# Tuning an antibody against a Paracoccus enoyl-CoA hydratase

The surface this antibody covered was a patchwork of loops, strand edges and a short helical stretch. Prolines and other nonpolar side chains lay beside a polar run rich in acidic residues. The target was a Paracoccus enoyl-CoA hydratase, possibly just one domain of it, and the binder was an antibody Fv.

Target sequence: MNRTRAGLMIAVLILAACRFPTDPDHTAQSVEGGTLKVGALTPLETTDRTAVERIAAAFDADLRIIENDPHRLFAMLEEGSVQIVAGNIPEDTPFKSSVALTDPIGDLRLSGETKQRVLAVKQGENAFLIRVNRALARSAHE

Starting design: VH: QVQLVQSGAEVKKPGASVKVSCKASGYTFTDYSTSWVRQAPGQGLEWMGVIIAGHTPKYAQKLQGRVTMTTDTSTSTAYMELRSLRSDDTAVYYCARLEILKMDVWGQGTTVTVSS VL: DIQMTQSPSSLSASVGDRVTITCRASEDVYNWLSWYQQKPGKAPKLLIYAANYLGTGVPSRFSGSGSGTDFTLTISSLQPEDFATYYCQQFVDLYTFGQGTKLEIK

Computed backbone of the complex, before any changes:
């Protein structure tokens, strides 16, 4: 094995490794053409339901709504059993340190204040989040 | 048909431990969290913690270090163990199934009496 | 911890009265709040979840309202079987209960 060629191969591999971060769970790939499972913290209001329906359509995926308590739904999000958690989540949610939040999908009135309504996805699934936000942005002209 | 059945009443000395069981039937146990709630005589409800199979439980801050919640999925049973019992741990202990922002199915309660 | 404070701590009312019970959270709990009824010697029973959704089999005289920090349980026409203690519970963190409101029928 030539030492010079080995040095060039190591340098090329290092550069390639730094270029394209991948989602640890490959969520976008697993949802594409399959099932989008959404954990619902509350019975979904129209704004939340419309948003998750549009995301499912953008992935050519069947939508499945799973209703459960926050502790169970957060555990399911972490393990990949659901890909999105929805249900009247404000942008300043107490869960924001534990999840990645989508761009706003509409308004949410709480305590006499209007807040931005968001969805939650698993942290580190950045390609999935980008695809989700793209689907939501195209719907914003309605 | 959805049911939670708890173990029977217990009388304990201070410093002892108690382990209460909660057997689920009529639903897929691993699809739901189980929460524990206690009520001292003449007092309100006190949330103790929550457990789901395969995940670390969350406990009320007051009880951290003294309580252990576990599950046995082969028997669809949740357990709550409270250690280093004190007289103010005398209460009725309930398990409940958690669903969307609610505890919709409750066990019958287990009376634990701690007396010297 | 999120503290849940109920008002009043007790009240007496007559059959047919409209009764309101309030619950105040120490911080924003959105609509992640439930109401329970408990009779002496019995486990609690769910009445309302997600602030205003009626539990299965719960009579329509019960209703919930509010969001954020202030919530109300209403019984539109009190019945003899509504003698009980009522609790609110938040689901944001560590799922604390209110201290309870005891309702006595005159």
């Amino acid at each position: 094995m030539n030492r010079t060629r080995a040095g060039l191969m190591i340098a090329v591999l290092i550069l390639a490794a730094c270029r394209f971060p991948t989602d640890p769970d490959h969520t976008a790939q697993s949802v594409e053409g399959g099932t989008l499972k959404v954990g619902a913290l509350t019975p979904l209001e129209t704004t939340d339901r419309t948003a998750v329906e549009r995301i499912a359509a953008a992935f050519d995926a069947d939508l499945r709504i799973i209703e459960n308590d926050p502790h169970r739904l957060f555990a399911m999000l972490e393990e990949g059993s659901v890909q999105i958690v929805a249900g009247n989540i404000p942008e300043d949610t107490p869960f924001k340190s534990s999840v990645a939040l989508t761009d706003p999908i509409g308004d949410l009135r709480l305590s006499g204040e209007t807040k931005q309504r968001v969805l939650a996805v698993k942290q580190g699934e950045n390609a999935f989040l980008i695809r989700v936000n793209r689907a939501l942005a195209r719907s914003a002209h309605e | 048909q959805v049911q939670l059945v708890q173990s029977g009443a217990e009388v304990k000395k201070p410093g002892a431990s108690v382990k209460v069981s909660c057997k689920a039937s009529g639903y897929t146990f691993t699809d739901y969290s189980t929460s524990w709630v206690r009520q001292a005589p003449g007092q309100g409800l006190e949330w103790m913690g929550v457990i789901i199979a395969g995940h670390t439980p969350k406990y009320a801050q007051k009880l951290q270090g003294r309580v252990t919640m576990t599950t046995d999925t082969s028997t669809s049973t949740a357990y709550m163990e409270l250690r280093s019992l004190r007289s103010d741990d005398t209460a009725v202990y309930y398990c409940a199934r958690l669903e969307i922002l609610k505890m919709d199915v409750w066990g019958q309660g287990t009376t634990v009496t701690v007396s010297s | 911890d999120i503290q849940m404070t109920q008002s009043p701590s007790s009240l007496s009312a007559s059959v047919g009265d409209r009764v309101t019970i309030t619950c105040r959270a120490s911080e924003d709990v959105y609509n992640w709040l439930s109401w329970y009824q408990q009779k002496p010697g019995k486990a609690p029973k769910l009445l309302i979840y997600a602030a205003n959704y009626l539990g299965t089999g719960v009579p329509s005289r019960f209703s919930g309202s509010g969001s954020g920090t202030d919530f109300t349980l209403t019984i539109s026409s009190l019945q003899p079987e509504d003698f009980a203690t009522y609790y609110c519970q938040q689901f944001v963190d560590l799922y604390t209960f209110g201290q309870g409101t005891k309702l006595e029928i005159k």

All structures and binding effects described here were computed, not measured. Binder residues are labelled HC (heavy chain) or LC (light chain), and unlabelled residues belong to the target. Numbering runs sequentially along each chain.

In the starting model, the heavy chain covered N68 through R72 and reached L41 and P43 with CDR-H3. The light chain lay across P90, P94 and F95, and LC D28 formed a salt bridge with K115. Each round tested a swap on the running best.

## Round 1: LC A50→Y

The predicted effect of LC A50→Y, in CDR-L2, was negative. The alanine had only grazed T42 and P43, and with tyrosine the complex could not be modelled reliably. Light contact need not mean spare room, and the ring may have been too large. The alanine stayed.

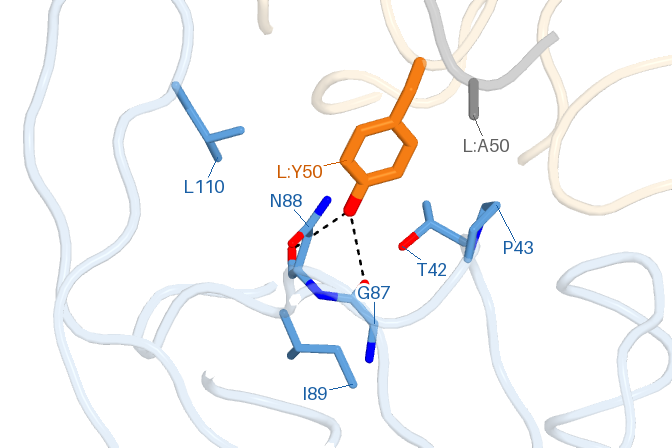
LC A50→Y near target T42 and P43, with the old side chain gray, the new one orange and target residues blue. Here and below, any dashes link polar atoms that lie close in one sampled model; the discussion ignores those that don't recur across predictions.

## Round 2: HC L101→Y

HC L101→Y underperformed in silico and was dropped. This CDR-H3 leucine had rested against L41 and P70, while the tyrosine version had no dependable placement. A larger, stiffer side chain plausibly crowded the loop against the target.

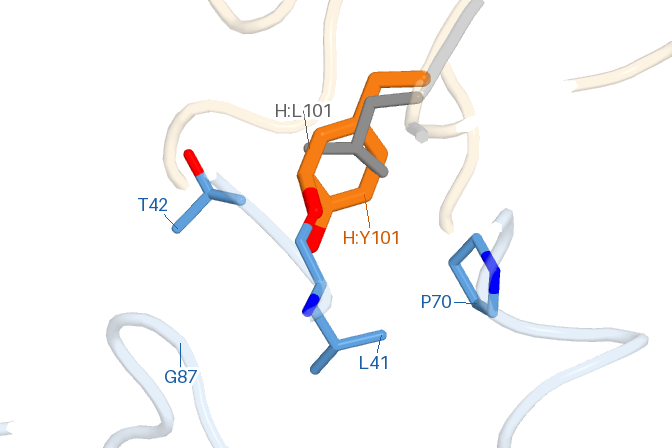
HC L101→Y beside target L41, T42 and P70.

## Round 3: HC I100→D

Predicted affinity decreased with HC I100→D. The CDR-H3 isoleucine had been nestled among L41, T42, P43, E67 and N68, and the aspartate gave no convincing binding geometry. It probably sacrificed nonpolar surface while bringing a negative charge close to E67. Isoleucine was retained.

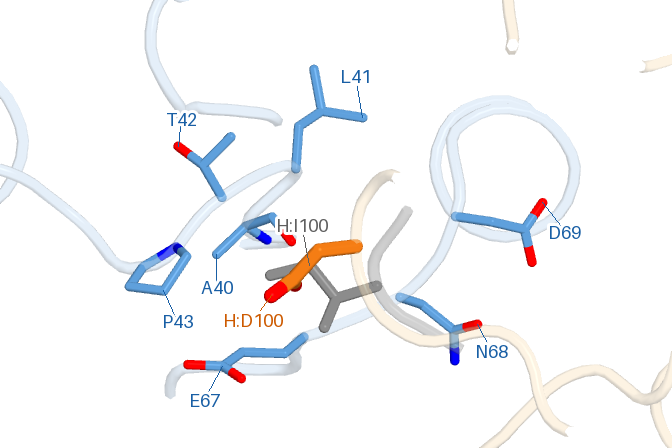
HC I100→D among target L41, T42, P43, E67 and N68.

## Round 4: HC S33→R

HC S33→R, in CDR-H1, made a poorer predicted binder and was discarded. The serine had hydrogen-bonded to D69. Arginine might seem a natural partner for an aspartate, but the resulting model was too uncertain to show any pairing. Its length, or the positive charge of nearby R72, may have counted against it.

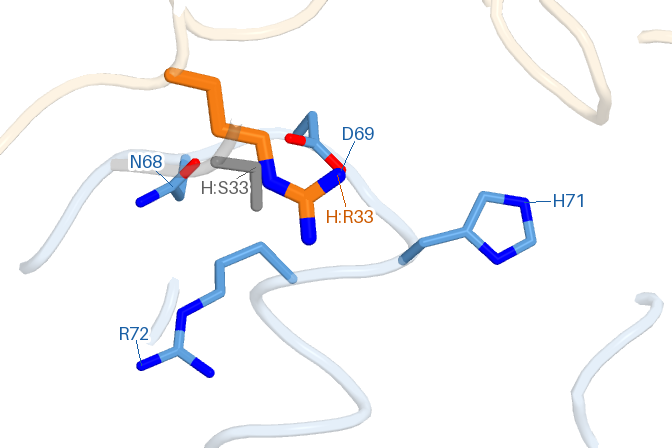
HC S33→R with target D69, H71 and R72.

## Round 5: HC E99→Y

The CDR-H3 swap HC E99→Y was predicted to be harmful, so the glutamate remained. It had only skimmed E67, N68 and D69, and removing an acid near other acids might have looked attractive. Yet the tyrosine variant could not be positioned with confidence, and the sparse original contacts do not explain why.

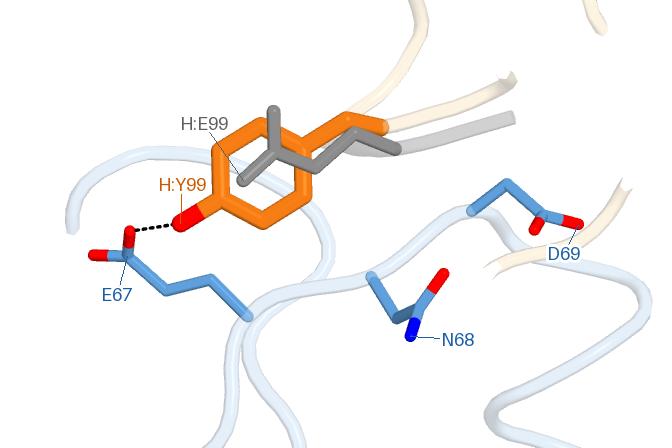
HC E99→Y alongside target E67, N68 and D69.

## Round 6: HC I100→V

HC I100→V also underperformed, leaving the starting design as the running best. Valine is just one carbon shorter than isoleucine, but it yielded no trustworthy model of the complex. Taken with the aspartate result, this suggested that the patch between L41 and N68 needed isoleucine's reach as well as its nonpolar character.

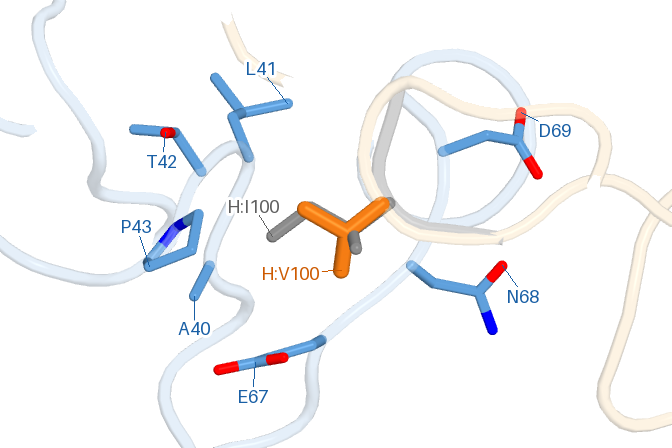
HC I100→V among target L41, T42, P43, E67 and N68.

## Round 7: LC W32→L

With LC W32→L, predicted affinity increased sharply, and this became the running best. The CDR-L1 tryptophan had leaned on L41 and F95, whereas the leucine met only F95.

New hydrogen bonds appeared elsewhere: LC Y30 to the backbone of D92, the backbone of LC G68 to S111, and LC Y95 to D69. Removing the bulky indole may have let the light chain settle more comfortably while keeping a nonpolar partner for F95.

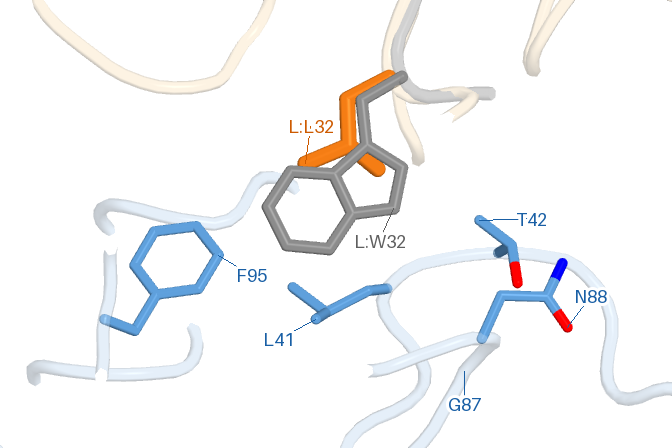
LC W32→L near target L41 and F95.

## Round 8: HC L98→E

The predicted effect of HC L98→E was strongly negative. This CDR-H3 leucine had lain against D69, and the glutamate left the binding arrangement unresolved. Repulsion between neighbouring carboxylates was a likely cause, perhaps compounded by the cost of burying a charge. The swap was rejected.

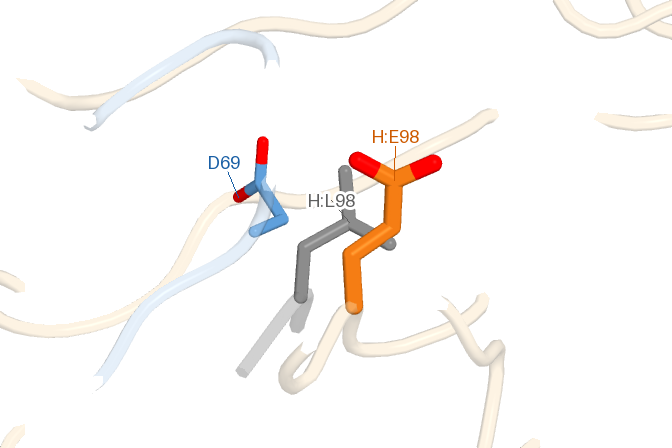
HC L98→E next to target D69.

## Round 9: HC L98→P

HC L98→P outperformed the running best in silico and was carried forward. Like leucine, proline sat against D69. HC Y32 came into contact with N68, and LC Y95 now packed against D69.

The light chain also gave up some interactions: LC Y30 and LC S67 lost hydrogen bonds to the backbones of D92 and S111, respectively, and LC L32 left F95. Proline restricts the backbone, so it may have held CDR-H3 in a shape that outweighed those losses.

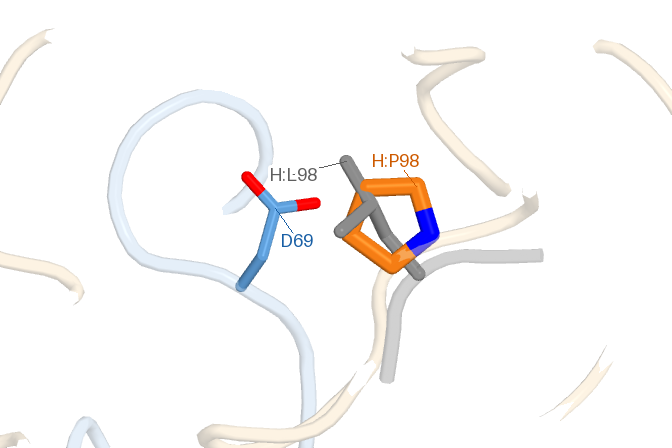
HC L98→P next to target D69.

## Round 10: HC L101→A

HC L101→A produced a better predicted binder and was kept. By this stage the leucine had been pressing on L41 and T42. Alanine merely brushed L41, and LC F91 lost its contact with P70.

Contacts alone do not account for the gain. Since tyrosine had been unfavorable here, though in an earlier background, a reasonable inference was that this position had little room.

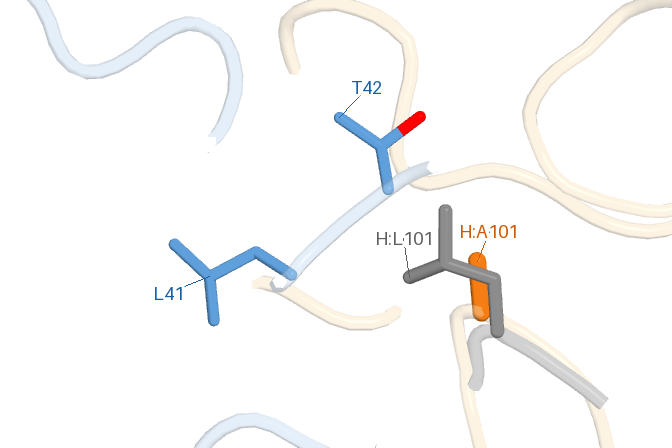
HC L101→A beside target L41 and T42.

## Round 11: HC P98→A

Predicted affinity fell with HC P98→A, so the proline stayed. Alanine still touched D69, while the contact with N68 passed from HC Y32 to HC I100. Leucine, proline and alanine had all reached D69, which suggested that proline's advantage lay in shaping the loop.

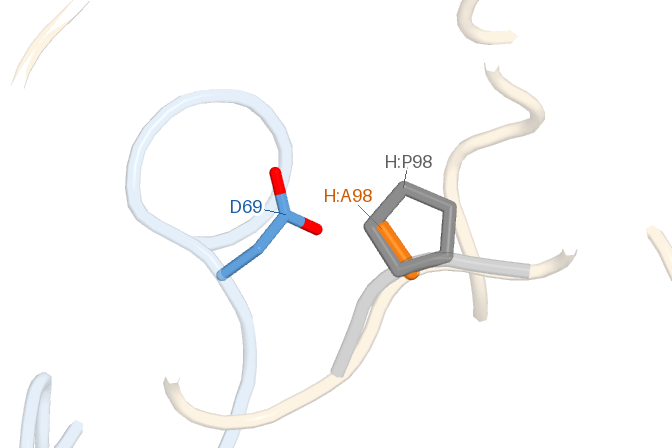
HC P98→A next to target D69.

## Round 12: LC Y30→L

LC Y30→L, in CDR-L1, was predicted to be helpful and joined the running best. Tyrosine had spanned P90, P94 and L110. Leucine kept the prolines and let go of L110, while LC L32 and LC V92 both gained contact with F95. The smaller side chain may have allowed its neighbours to close in on this nonpolar loop.

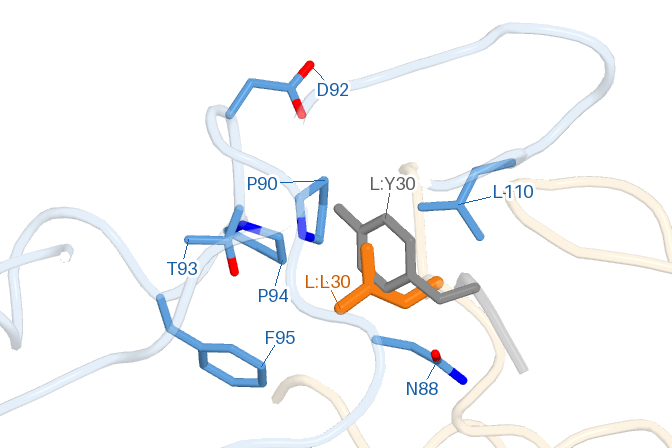
LC Y30→L with target P90, P94, F95 and L110.

## Round 13: LC Y53→F

The CDR-L2 swap LC Y53→F was predicted to be harmless, with no clear benefit, and was not adopted. Both rings lay against P43. Aromatic faces pair well with proline, and the tyrosine hydroxyl apparently contributed little.

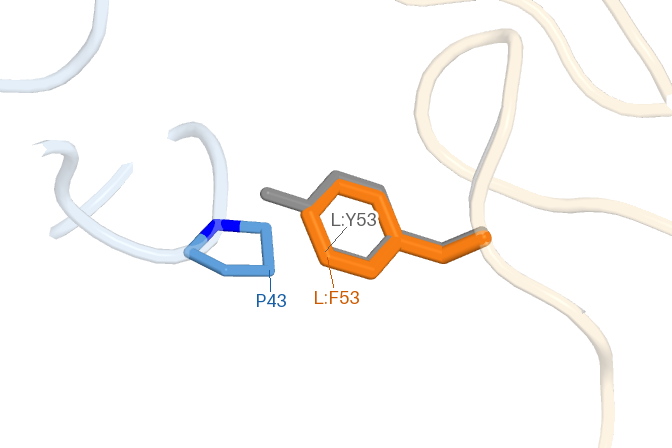
LC Y53→F beside target P43.

## Round 14: HC Y32→H

HC Y32→H, in CDR-H1, left predicted affinity about the same, and the running best kept its tyrosine. That ring had rested on N68, whereas histidine made only glancing contact with N68 and R72. Close packing from this position therefore seemed dispensable.

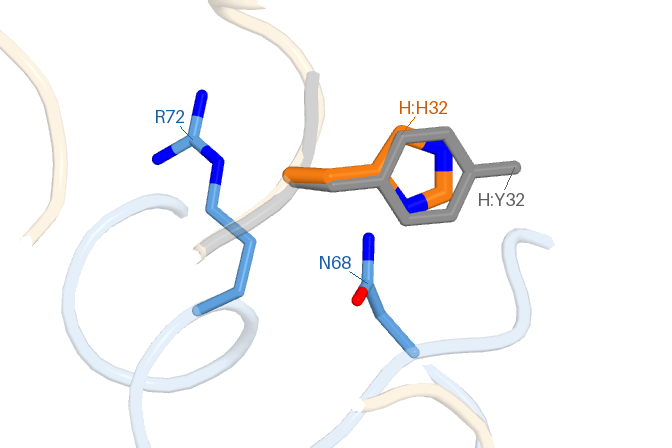
HC Y32→H near target N68 and R72.

## The resulting design

The best design overall carried HC L98→P + HC L101→A + LC Y30→L + LC W32→L. It was a far better predicted binder than the starting design, with a confidently modelled interface.

Final design: VH: QVQLVQSGAEVKKPGASVKVSCKASGYTFTDYSTSWVRQAPGQGLEWMGVIIAGHTPKYAQKLQGRVTMTTDTSTSTAYMELRSLRSDDTAVYYCARPEIAKMDVWGQGTTVTVSS VL: DIQMTQSPSSLSASVGDRVTITCRASEDVLNLLSWYQQKPGKAPKLLIYAANYLGTGVPSRFSGSGSGTDFTLTISSLQPEDFATYYCQQFVDLYTFGQGTKLEIK

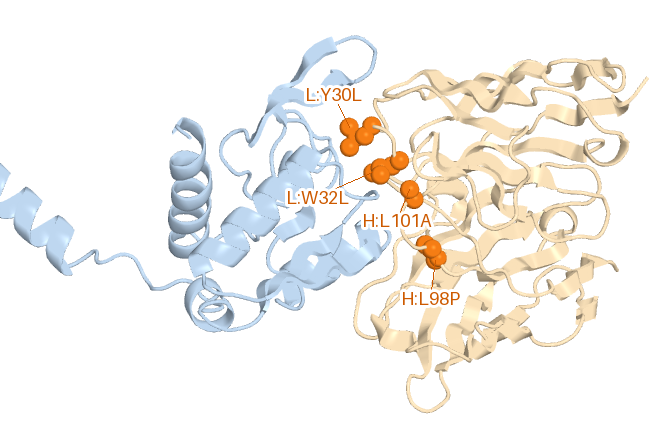
The whole final complex, with the target pale blue, the binder pale orange and side chains that differ from the start shown as orange spheres.

## What this target wants

Along N68 through R72, the predictions favored a close fit supported by hydrogen bonds. D69 was central, bonding with HC S33, LC Y95 and the backbone of HC E99, with proline the preferred neighbour at HC 98. HC V50 and HC I52 packed against H71, and the backbones of HC T30 and HC D31 bonded to R72.

Around L41 through P43, they favored isoleucine at HC 100, alanine at HC 101 and LC 50, and either tested aromatic ring at LC 53. The P90, P94 and F95 patch preferred leucines to large aromatics at LC 30 and LC 32. The LC D28 salt bridge to K115 persisted, though no swap tested its value.

The predictions argued against acids at HC 98 or HC 100, shortening HC I100, arginine at HC 33, and tyrosine at HC 99, HC 101 or LC 50. Overall, they favored compact nonpolar side chains, with bulk trimmed selectively and the reach of HC I100 preserved.